Designing a nanobody against a helix-turn-helix protein

The target is a helix-turn-helix domain-containing protein from Alphaproteobacteria, or possibly one domain of it: MIEEIRIAGSRSPTRIDQMVGEKIRELRTAQNFTLSELGQELGISHQQLQKYETGTNRLSAGMLASVARVLRVPISELFQDAEAGTPDKRDPVTEARARCHTLVDRTNSVGKLETMAKVLRALSTD

The starting binder is this nanobody: EVQLVESGGGVVQPGGSLRLSCVASRIIVSLVAIAWYRQTPGNQRDWLATINNKGKTYYADSVKGRFTVSRDNAKNTVYLQMNSLRPEDTALYYCRDLDYDYWGQGTLVTVSS

Modelled complex:
């Protein structure tokens, strides 16, 4: 019992499966898909999709790619930490970098991008 | 059989407020995602707002800032608070369960001067 509990303490694969499933459910409902509608888009039953969303079944890499494509999100978004009650331990540098990347990625004007580059160059000069 | 029953519709002047209720039976509203939609004659149902099983809320741009979805687990009820109502908000309003795809029968909201 105690040894089995310590071995079960390396629960990262099961917890990751639950986190991915919860994120899929969040994205599905945010986009107003029912289980049957998203299942149909993925070529699986709503029962199988429900098992993925609860973490009962693990998604293959191919299914993860299909889910990301149908939900129109980058596949990395499916792996965001979303544990209820567990604080996010991301450091401030990582968060600030992500905000900078988002601002640049959303900019579609060559002129604005060139201006951003001039500002970034000025800030990075000692 | 799962039932969703909307109520709280009525006639209100522009700028007014209404609160709609969606009372559920045979499902627990805190375990599913519930969405609000509306429909005008000759048009498809438009999504307005969703509250998921974790209590996170989502809104269509057309109603963000004016409408608020909330849930009372003790009453097994989801609410749609509608503020700053406009004539274009006149519609039949539905709640929908996004896990099992059940719809209510709708409640009519009329915004007229």
């Amino acid at each position: 019992m105690i040894e089995e509990i310590r071995i079960a303490g390396s629960r990262s694969p099961t917890r990751i499966d639950q986190m991915v499933g919860e994120k899929i459910r969040e994205l599905r409902t945010a986009q107003n898909f029912t289980l049957s509608e998203l299942g149909q888009e993925l070529g699986i039953s709503h029962q199988q999709l429900q098992k993925y969303e609860t973490g009962t079944n693990r998604l293959s890499a191919g299914m993860l790619a299909s889910v990301a494509r149908v939900l129109r999100v980058p596949i990395s978004e499916l792996f965001q930490d979303a544990e209820a009650g567990t604080p996010d331990k991301r450091d401030p540098v990582t968060e600030a970098r992500a905000r900078c990347h988002t601002l640049v990625d959303r900019t579609n004007s060559v002129g604005k991008l060139e201006t951003m580059a001039k500002v970034l160059r000025a800030l990075s000069t000692d | 059989e799962v039932q969703l029953v909307e109520s709280g519709g009525g006639v209100v002047q522009p700028g007014g407020s209404l609160r709609l209720s969606c009372v559920a039976s045979r499902i627990i509203v805190s375990l599913v995602a519930i969405a609000w939609y509306r429909q005008t004659p000759g048009n498809q149902r438009d999504w307005l707002a969703t509250i998921n099983n974790k209590g996170k809320t989502y809104y269509a741009d057309s109603v963000k800032g004016r409408f608020t979805v909330s849930r009372d687990n003790a009453k097994n009820t989801v609410y749609l608070q509608m503020n700053s109502l406009r004539p274009e908000d006149t519609a039949l309003y539905y709640c929908r369960d996004l896990d099992y795809d059940y719809w209510g029968q709708g409640t009519l909201v009329t915004v007229s001067s």

The site centers on a target helix bearing Glu22, Arg25, Glu26, Arg28, Thr29 and Ala30, and the following loop, Asn32 to Thr34. Leu35, Gln50, Glu53 and Asp81 lie nearby. The nanobody approaches with its three binding loops, CDR1 to CDR3, and part of its framework. Its residues are numbered sequentially, not by an antibody scheme.

All structures and binding effects here are computed, and none has been checked by experiment. Each round modifies the parent sequence, the best design so far, and is compared with it. Substitutions always refer to the binder.

1. Problem: What happens when L98V shortens a hydrophobic side chain in CDR3? Solution: Predicted binding is improved, and the variant becomes the parent sequence. Val98 still rests against target Thr29 and Asn32 but gives up leucine's backbone hydrogen bonds to Arg28 and Leu35. Binder Asp99 takes over the backbone bond to Leu35, Tyr100 settles against that same residue, and Arg96 loses its salt bridge to target Glu37. The smaller side chain may let the loop sit more favorably.

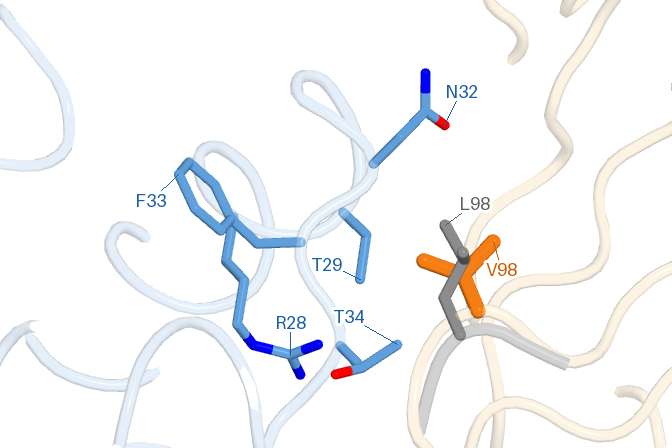
L98V near target Arg28, Thr29 and Asn32, with the old side chain gray, the new one orange and target residues blue. Each close-up shows one of several predicted models, with close polar atoms joined by dashes; some don't hold up in repeat predictions, and the text doesn't count them.

2. Problem: How does N53W/D101T, which adds an aromatic to CDR2 and removes a charge from CDR3, fare? Solution: It improves predicted binding, and both substitutions are carried forward. Asn53 only grazed target Arg25, whereas Trp53 lies against Arg25 and Glu26 and hydrogen-bonds to Glu22. Binder Lys54 gains a salt bridge to Glu26, and Thr101 retains the contact with target Thr34. A broad indole suits the long stems of charged side chains, though this round cannot divide the credit.

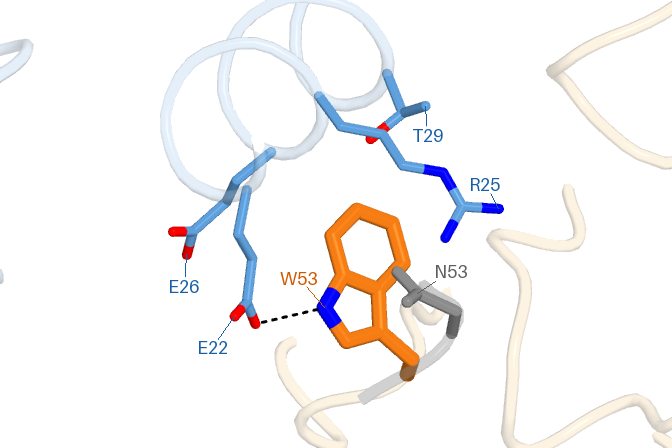
N53W beside target Glu22, Arg25 and Glu26.

3. Problem: What follows from V98S/T101L, exchanging polar and nonpolar character within CDR3? Solution: Predicted binding is reduced, so the parent sequence stays. Ser98 keeps valine's contact with target Thr29 but loses Asn32, and Leu101 only brushes Thr34, where threonine sat closely. Looser packing at either position could be responsible.

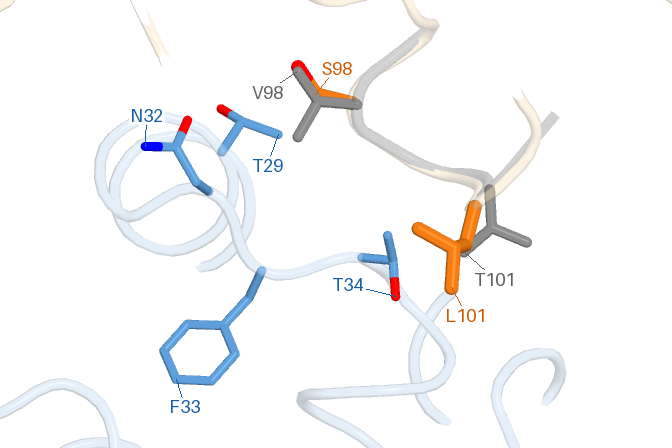
V98S/T101L with target Thr29, Asn32 and Thr34.

4. Problem: What is the effect of T50S/Y100E, trimming a CDR2 residue and making a CDR3 aromatic acidic? Solution: Predicted binding is essentially unchanged, and the pair is not adopted. The faint contact of Thr50 with target Asn32 disappears. Glu100 gives up tyrosine's packing against Leu35 and just skims Thr34. These contacts seem dispensable here, unless the substitutions offset each other.

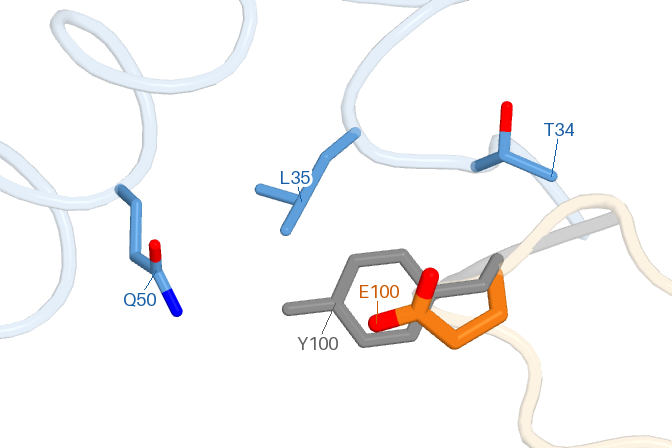
Y100E near target Thr34, Leu35 and Gln50.

5. Problem: How does the design respond to L31I/D99G, in CDR1 and CDR3? Solution: Predicted binding is greatly reduced, with no reliable placement of the binder. In the parent sequence, the backbone of Leu31 hydrogen-bonds to target Arg25, while Asp99 forms salt bridges with Arg25 and Arg28 and meets Leu35. Glycine removes that charge and adds flexibility, making it the likelier cause, although Ile31 may contribute.

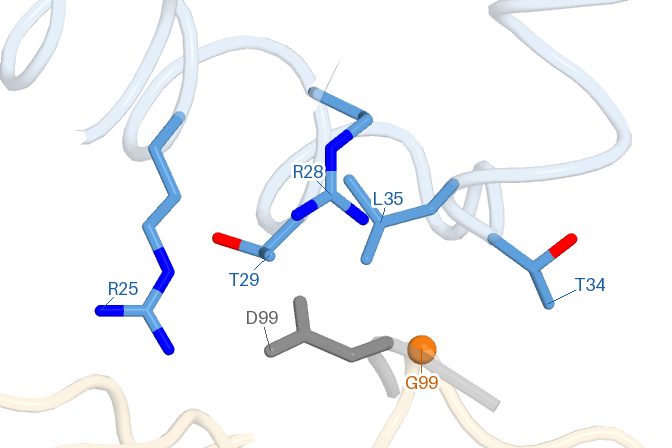
D99G laid onto the parent's pose, with target Arg25, Arg28 and Leu35.

6. Problem: What do the larger rings of Y58W/V98F do in CDR2 and CDR3? Solution: They sharply reduce predicted binding. Trp58 touches target Ala30 as tyrosine did. Phe98 loses Thr29 and, like the original leucine, makes backbone bonds to Arg28 and Leu35, while binder Asp99 loses its own bond to Leu35. Binder Arg96 regains target Glu37, but Lys56 parts from Glu26. Bulk at 98 may restore the earlier loop arrangement, though the effect of Trp58 is not separated.

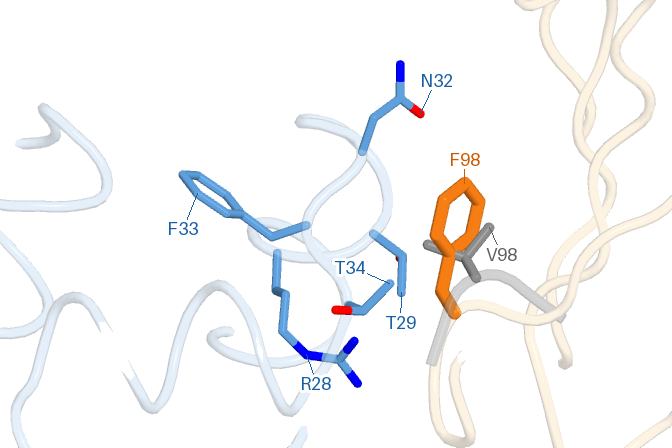
V98F beside target Arg28, Thr29 and Asn32.

7. Problem: What comes of W53N/Y58R, making two CDR2 positions more polar? Solution: The result is a large reduction in predicted binding, and the complex cannot be modeled with confidence. The parent's Trp53 covers target Arg25 and Glu26, and its Tyr58 covers Ala30. Both rings go at once, so either loss might explain the outcome.

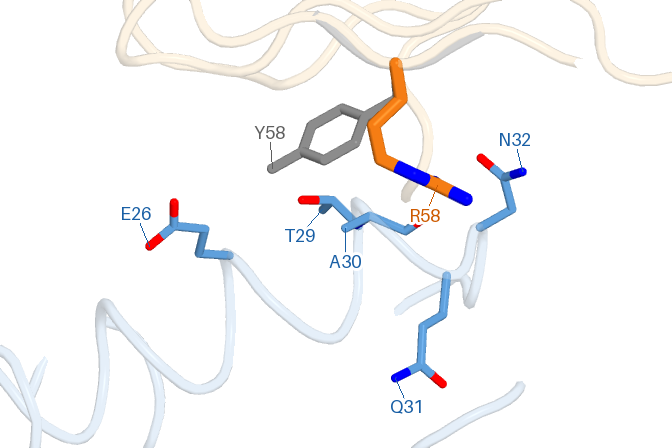
Y58R overlaid on the parent's pose, near target Glu26, Thr29 and Ala30.

8. Problem: How does W53K/D99S, shifting CDR2 and CDR3 toward positive charge, perform? Solution: Predicted binding is steeply reduced, and no dependable pose emerges. Lysine could in principle pair with target Glu22 or Glu26, but it lacks tryptophan's flat surface. Serine cannot replace the charge that Asp99 offers Arg25 and Arg28. Either substitution could be to blame.

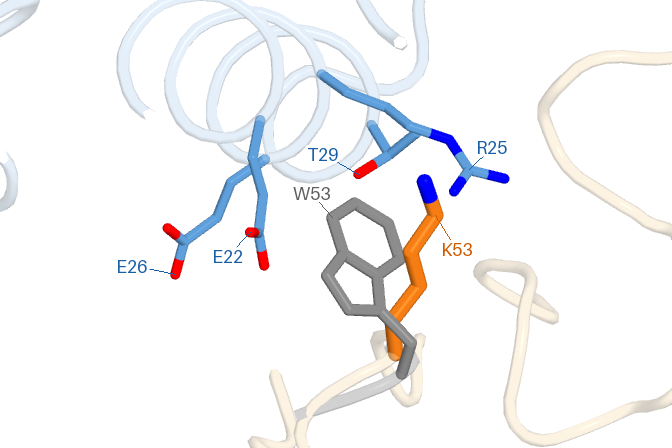
W53K superimposed on the parent's pose, with target Glu22, Arg25 and Glu26.

9. Problem: What does Y58V/V98D, putting valine in CDR2 and an acid in CDR3, bring? Solution: Predicted binding is much reduced, leaving the binder's position uncertain. Valine has less reach than the tyrosine that meets target Ala30. Aspartate puts a charge where Val98 nestles against Thr29 and Asn32, and shielding a charge from water is usually costly. Both explanations are plausible.

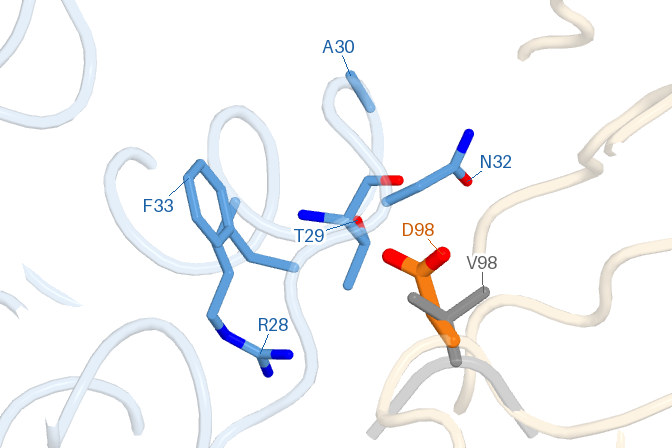
V98D placed on the parent's pose, near target Arg28, Thr29 and Asn32.

10. Problem: What happens when D99N alone turns a CDR3 acid into its amide? Solution: Predicted binding is greatly reduced, and the model finds no convincing pose. Asparagine has nearly the shape of aspartate but cannot form its salt bridges with target Arg25 and Arg28. This isolated substitution points to the negative charge as the requirement, consistent with the glycine and serine variants.

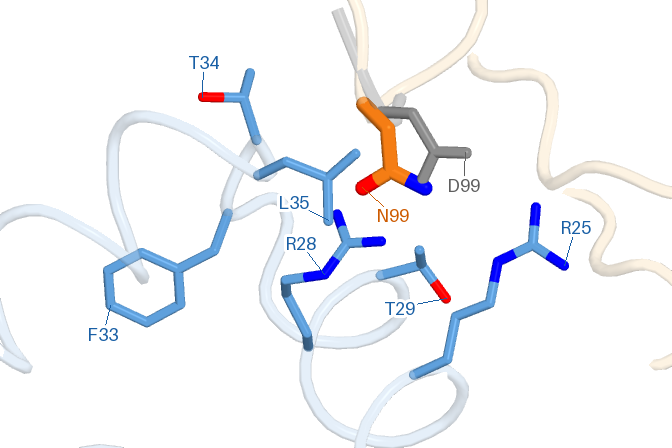
D99N laid onto the parent's pose, with target Arg25, Arg28 and Leu35.

11. Problem: What results from Y58A/Y100D, replacing a tyrosine in both CDR2 and CDR3? Solution: A severe reduction in predicted binding follows. Ala58 hardly reaches target Ala30, and Asp100 loses Leu35 without finding another partner. Binder Asp99 also loses its backbone bond to Leu35, and Thr101 leaves Thr34. The tolerance of glutamate at 100 in round 4 casts suspicion on Ala58, but the shorter aspartate may itself disturb CDR3.

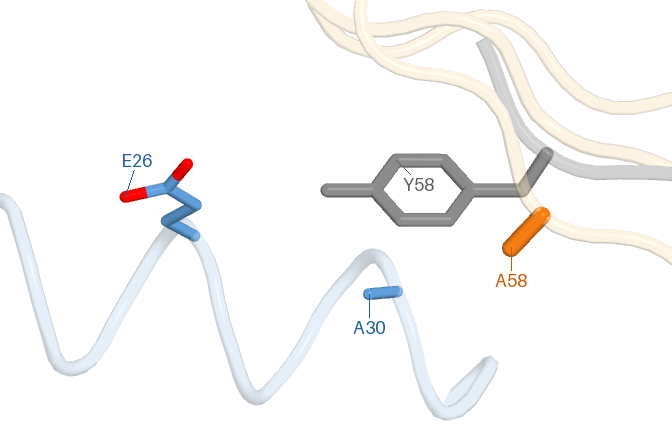
Y58A near target Glu26 and Ala30.

12. Problem: How does K54F, trading a CDR2 charge for a ring, affect the design? Solution: It reduces predicted binding. Lys54 forms salt bridges with target Glu22, Glu26 and Asp81, whereas Phe54 simply leans against Glu26, Ala82 and Glu83. Binder Lys56 also loses its bridge to Glu26, while Trp53 picks up Thr29. On this acidic patch, added packing apparently does not repay the lost charge pairing.

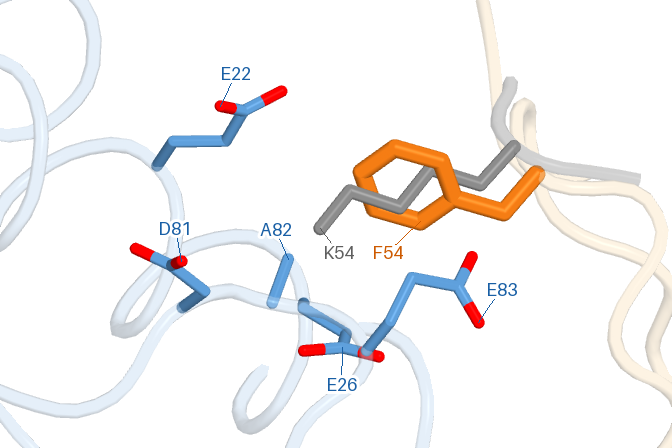
K54F among target Glu22, Glu26, Asp81, Ala82 and Glu83.

13. Problem: What about W53H/V98L, with a smaller ring in CDR2 and the original leucine in CDR3? Solution: Predicted binding is reduced. His53 preserves the hydrogen bond to target Glu22 and the contact with Arg25, but no longer covers Glu26, and binder Lys56 loses its bridge there. Leu98 reclaims the backbone bond to target Leu35 from Asp99. Round 1 suggests that leucine carries some of the cost, so histidine's share is unclear.

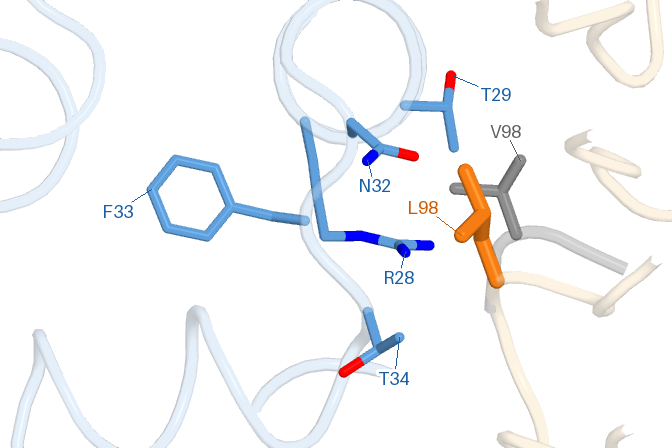
V98L beside target Arg28, Thr29, Asn32 and Thr34.

14. Problem: How does N52H/Y100N, adding a ring to CDR2 and taking one from CDR3, turn out? Solution: Predicted binding is drastically reduced, with no trustworthy model of the complex. In the parent sequence, Asn52 only just meets target Glu26, and Tyr100 lies against Leu35. Histidine might crowd CDR2, or asparagine might unsettle CDR3, but the contacts do not decide between them.

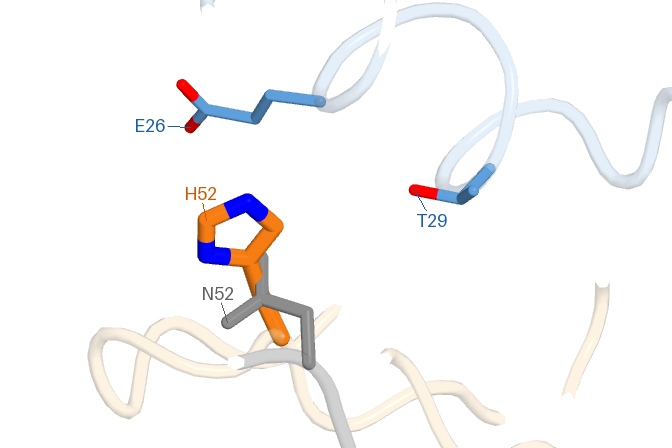
N52H near target Glu26 and Thr29.

15. Problem: What is the effect of L31N/T50L, making CDR1 more polar and CDR2 more hydrophobic? Solution: Predicted binding is improved, and this becomes the parent sequence. Asn31 keeps the hydrogen bond to target Arg25, which comes from the backbone and so needs no leucine. Position 50 exchanges a light touch on Asn32 for light touches on Thr29 and Ala30, while binder Lys54 loses its bridge to Glu22. These changes do not explain the gain, and neither substitution can be credited alone.

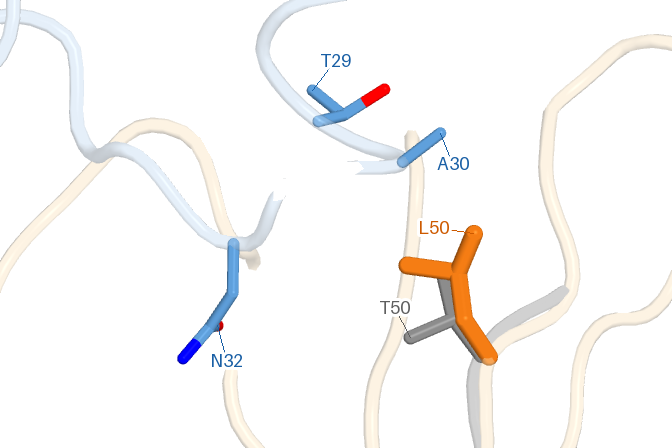
T50L near target Thr29, Ala30 and Asn32.

16. Problem: What does I28T, adding a hydroxyl in CDR1, do? Solution: It leaves predicted binding about unchanged and is not kept. Neither isoleucine nor threonine makes a lasting contact with the target, which probably explains the indifference. Binder Lys54 gains a contact with target Glu22, without evident benefit.

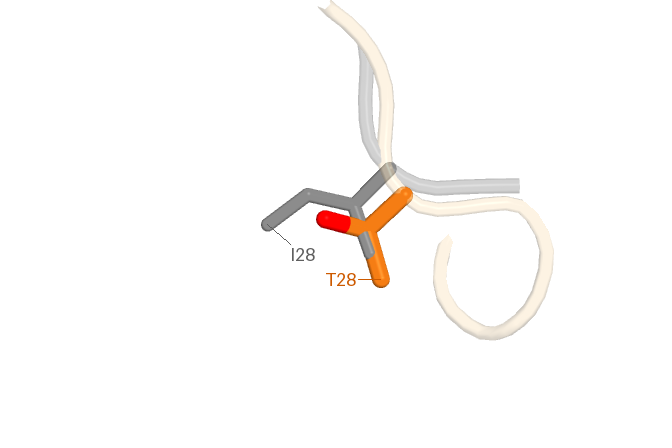
I28T, with no target residue close enough to be drawn.

17. Problem: How does W53N alone, restoring the starting residue in CDR2, fare? Solution: Predicted binding is greatly reduced, and the binder has no well-defined pose. Trp53 spans target Glu22, Arg25 and Glu26 and hydrogen-bonds to Glu22, coverage that asparagine is too small to supply. This isolates the importance of tryptophan in the current parent sequence and suggests that it contributed in round 2.

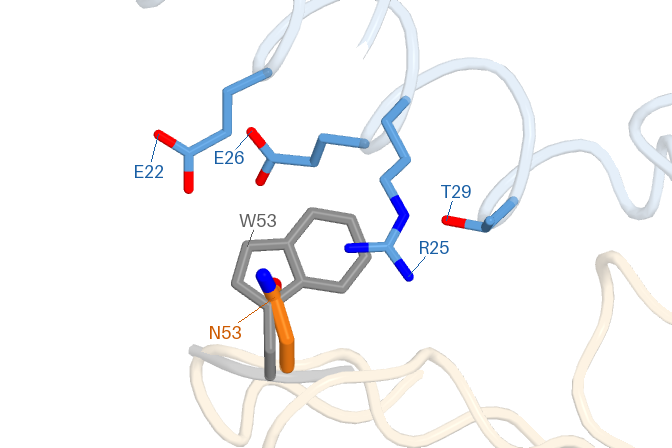
W53N overlaid on the parent's pose, with target Glu22, Arg25 and Glu26.

18. Problem: What follows when L50T/W53S places two small hydroxyl residues in CDR2? Solution: Again, predicted binding is sharply reduced. Thr50 hydrogen-bonds to target Asn32, but Ser53 merely grazes Arg25 and loses Glu22 and Glu26. Binder Lys54 also loses its bridge to Glu26. Given round 17, the missing indole is probably the main cause.

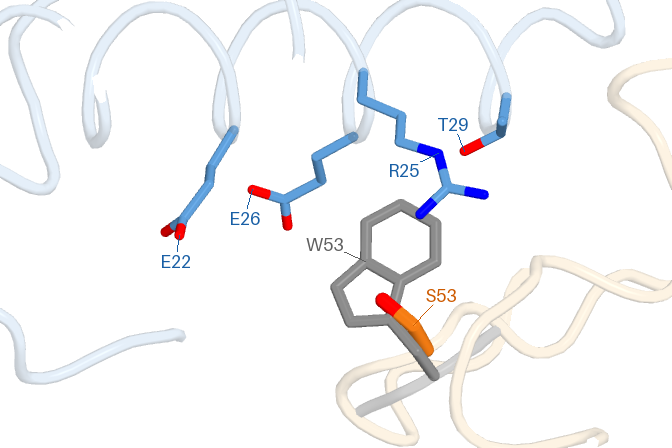
W53S beside target Glu22, Arg25 and Glu26.

19. Problem: What happens when R96N removes a positive charge at the start of CDR3? Solution: Predicted binding is heavily reduced, and no reliable pose remains. Arg96 makes only glancing contact with target Asn32 and Thr34, too little to explain the result. It may instead support the shape of CDR3.

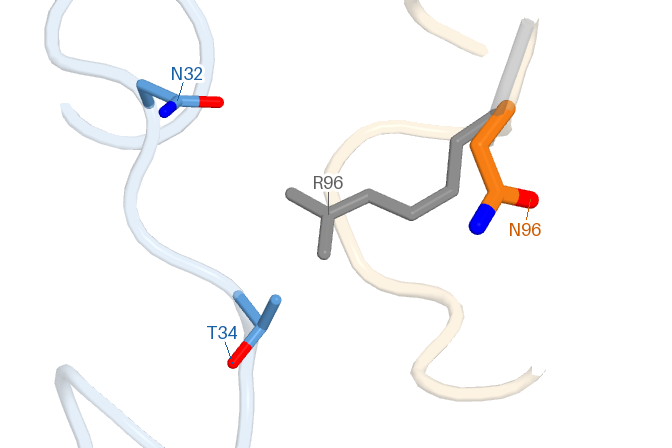
R96N superimposed on the parent's pose, near target Asn32 and Thr34.

The best design is the one from round 15, carrying L31N/T50L/N53W/L98V/D101T. Its interface is modeled with confidence, and its predicted binding is greatly improved over the start.

Its sequence is: EVQLVESGGGVVQPGGSLRLSCVASRIIVSNVAIAWYRQTPGNQRDWLALINWKGKTYYADSVKGRFTVSRDNAKNTVYLQMNSLRPEDTALYYCRDVDYTYWGQGTLVTVSS

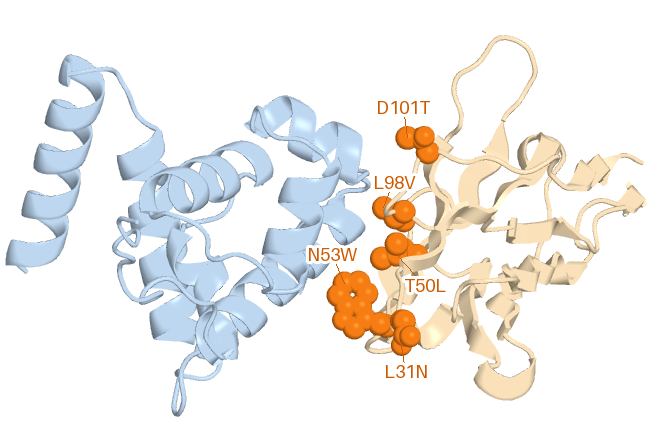
The whole final complex, with the target pale blue, the binder pale orange and side chains that differ from the start as orange spheres.

The predictions favor a binder that matches the target's charges and covers the surface between them. Binder position 99 needs an acid, here aspartate, facing target Arg25 and Arg28, with its backbone bonded to Leu35. Position 53 favors a broad tryptophan across Glu22, Arg25 and Glu26, and position 54 a positive lysine toward Glu26 and Asp81. At 98, compact valine suits Thr29 and Asn32.

Around that core, binder Ala33 meets target Thr29, framework Tyr37 and Trp47 meet Asn32, and Thr101 meets Thr34. Tyr100 contacts Leu35 and Gln50, though glutamate was tolerated there in one pairing. Tyr58 over Ala30 looks worth keeping, but was only ever replaced alongside another substitution. Asn31 and Leu50 are favored as a pair.

The models argue against neutralizing Asp99, shrinking Trp53, making Lys54 hydrophobic or enlarging Val98. They also favor keeping Arg96, whose slight contacts understate its predicted importance.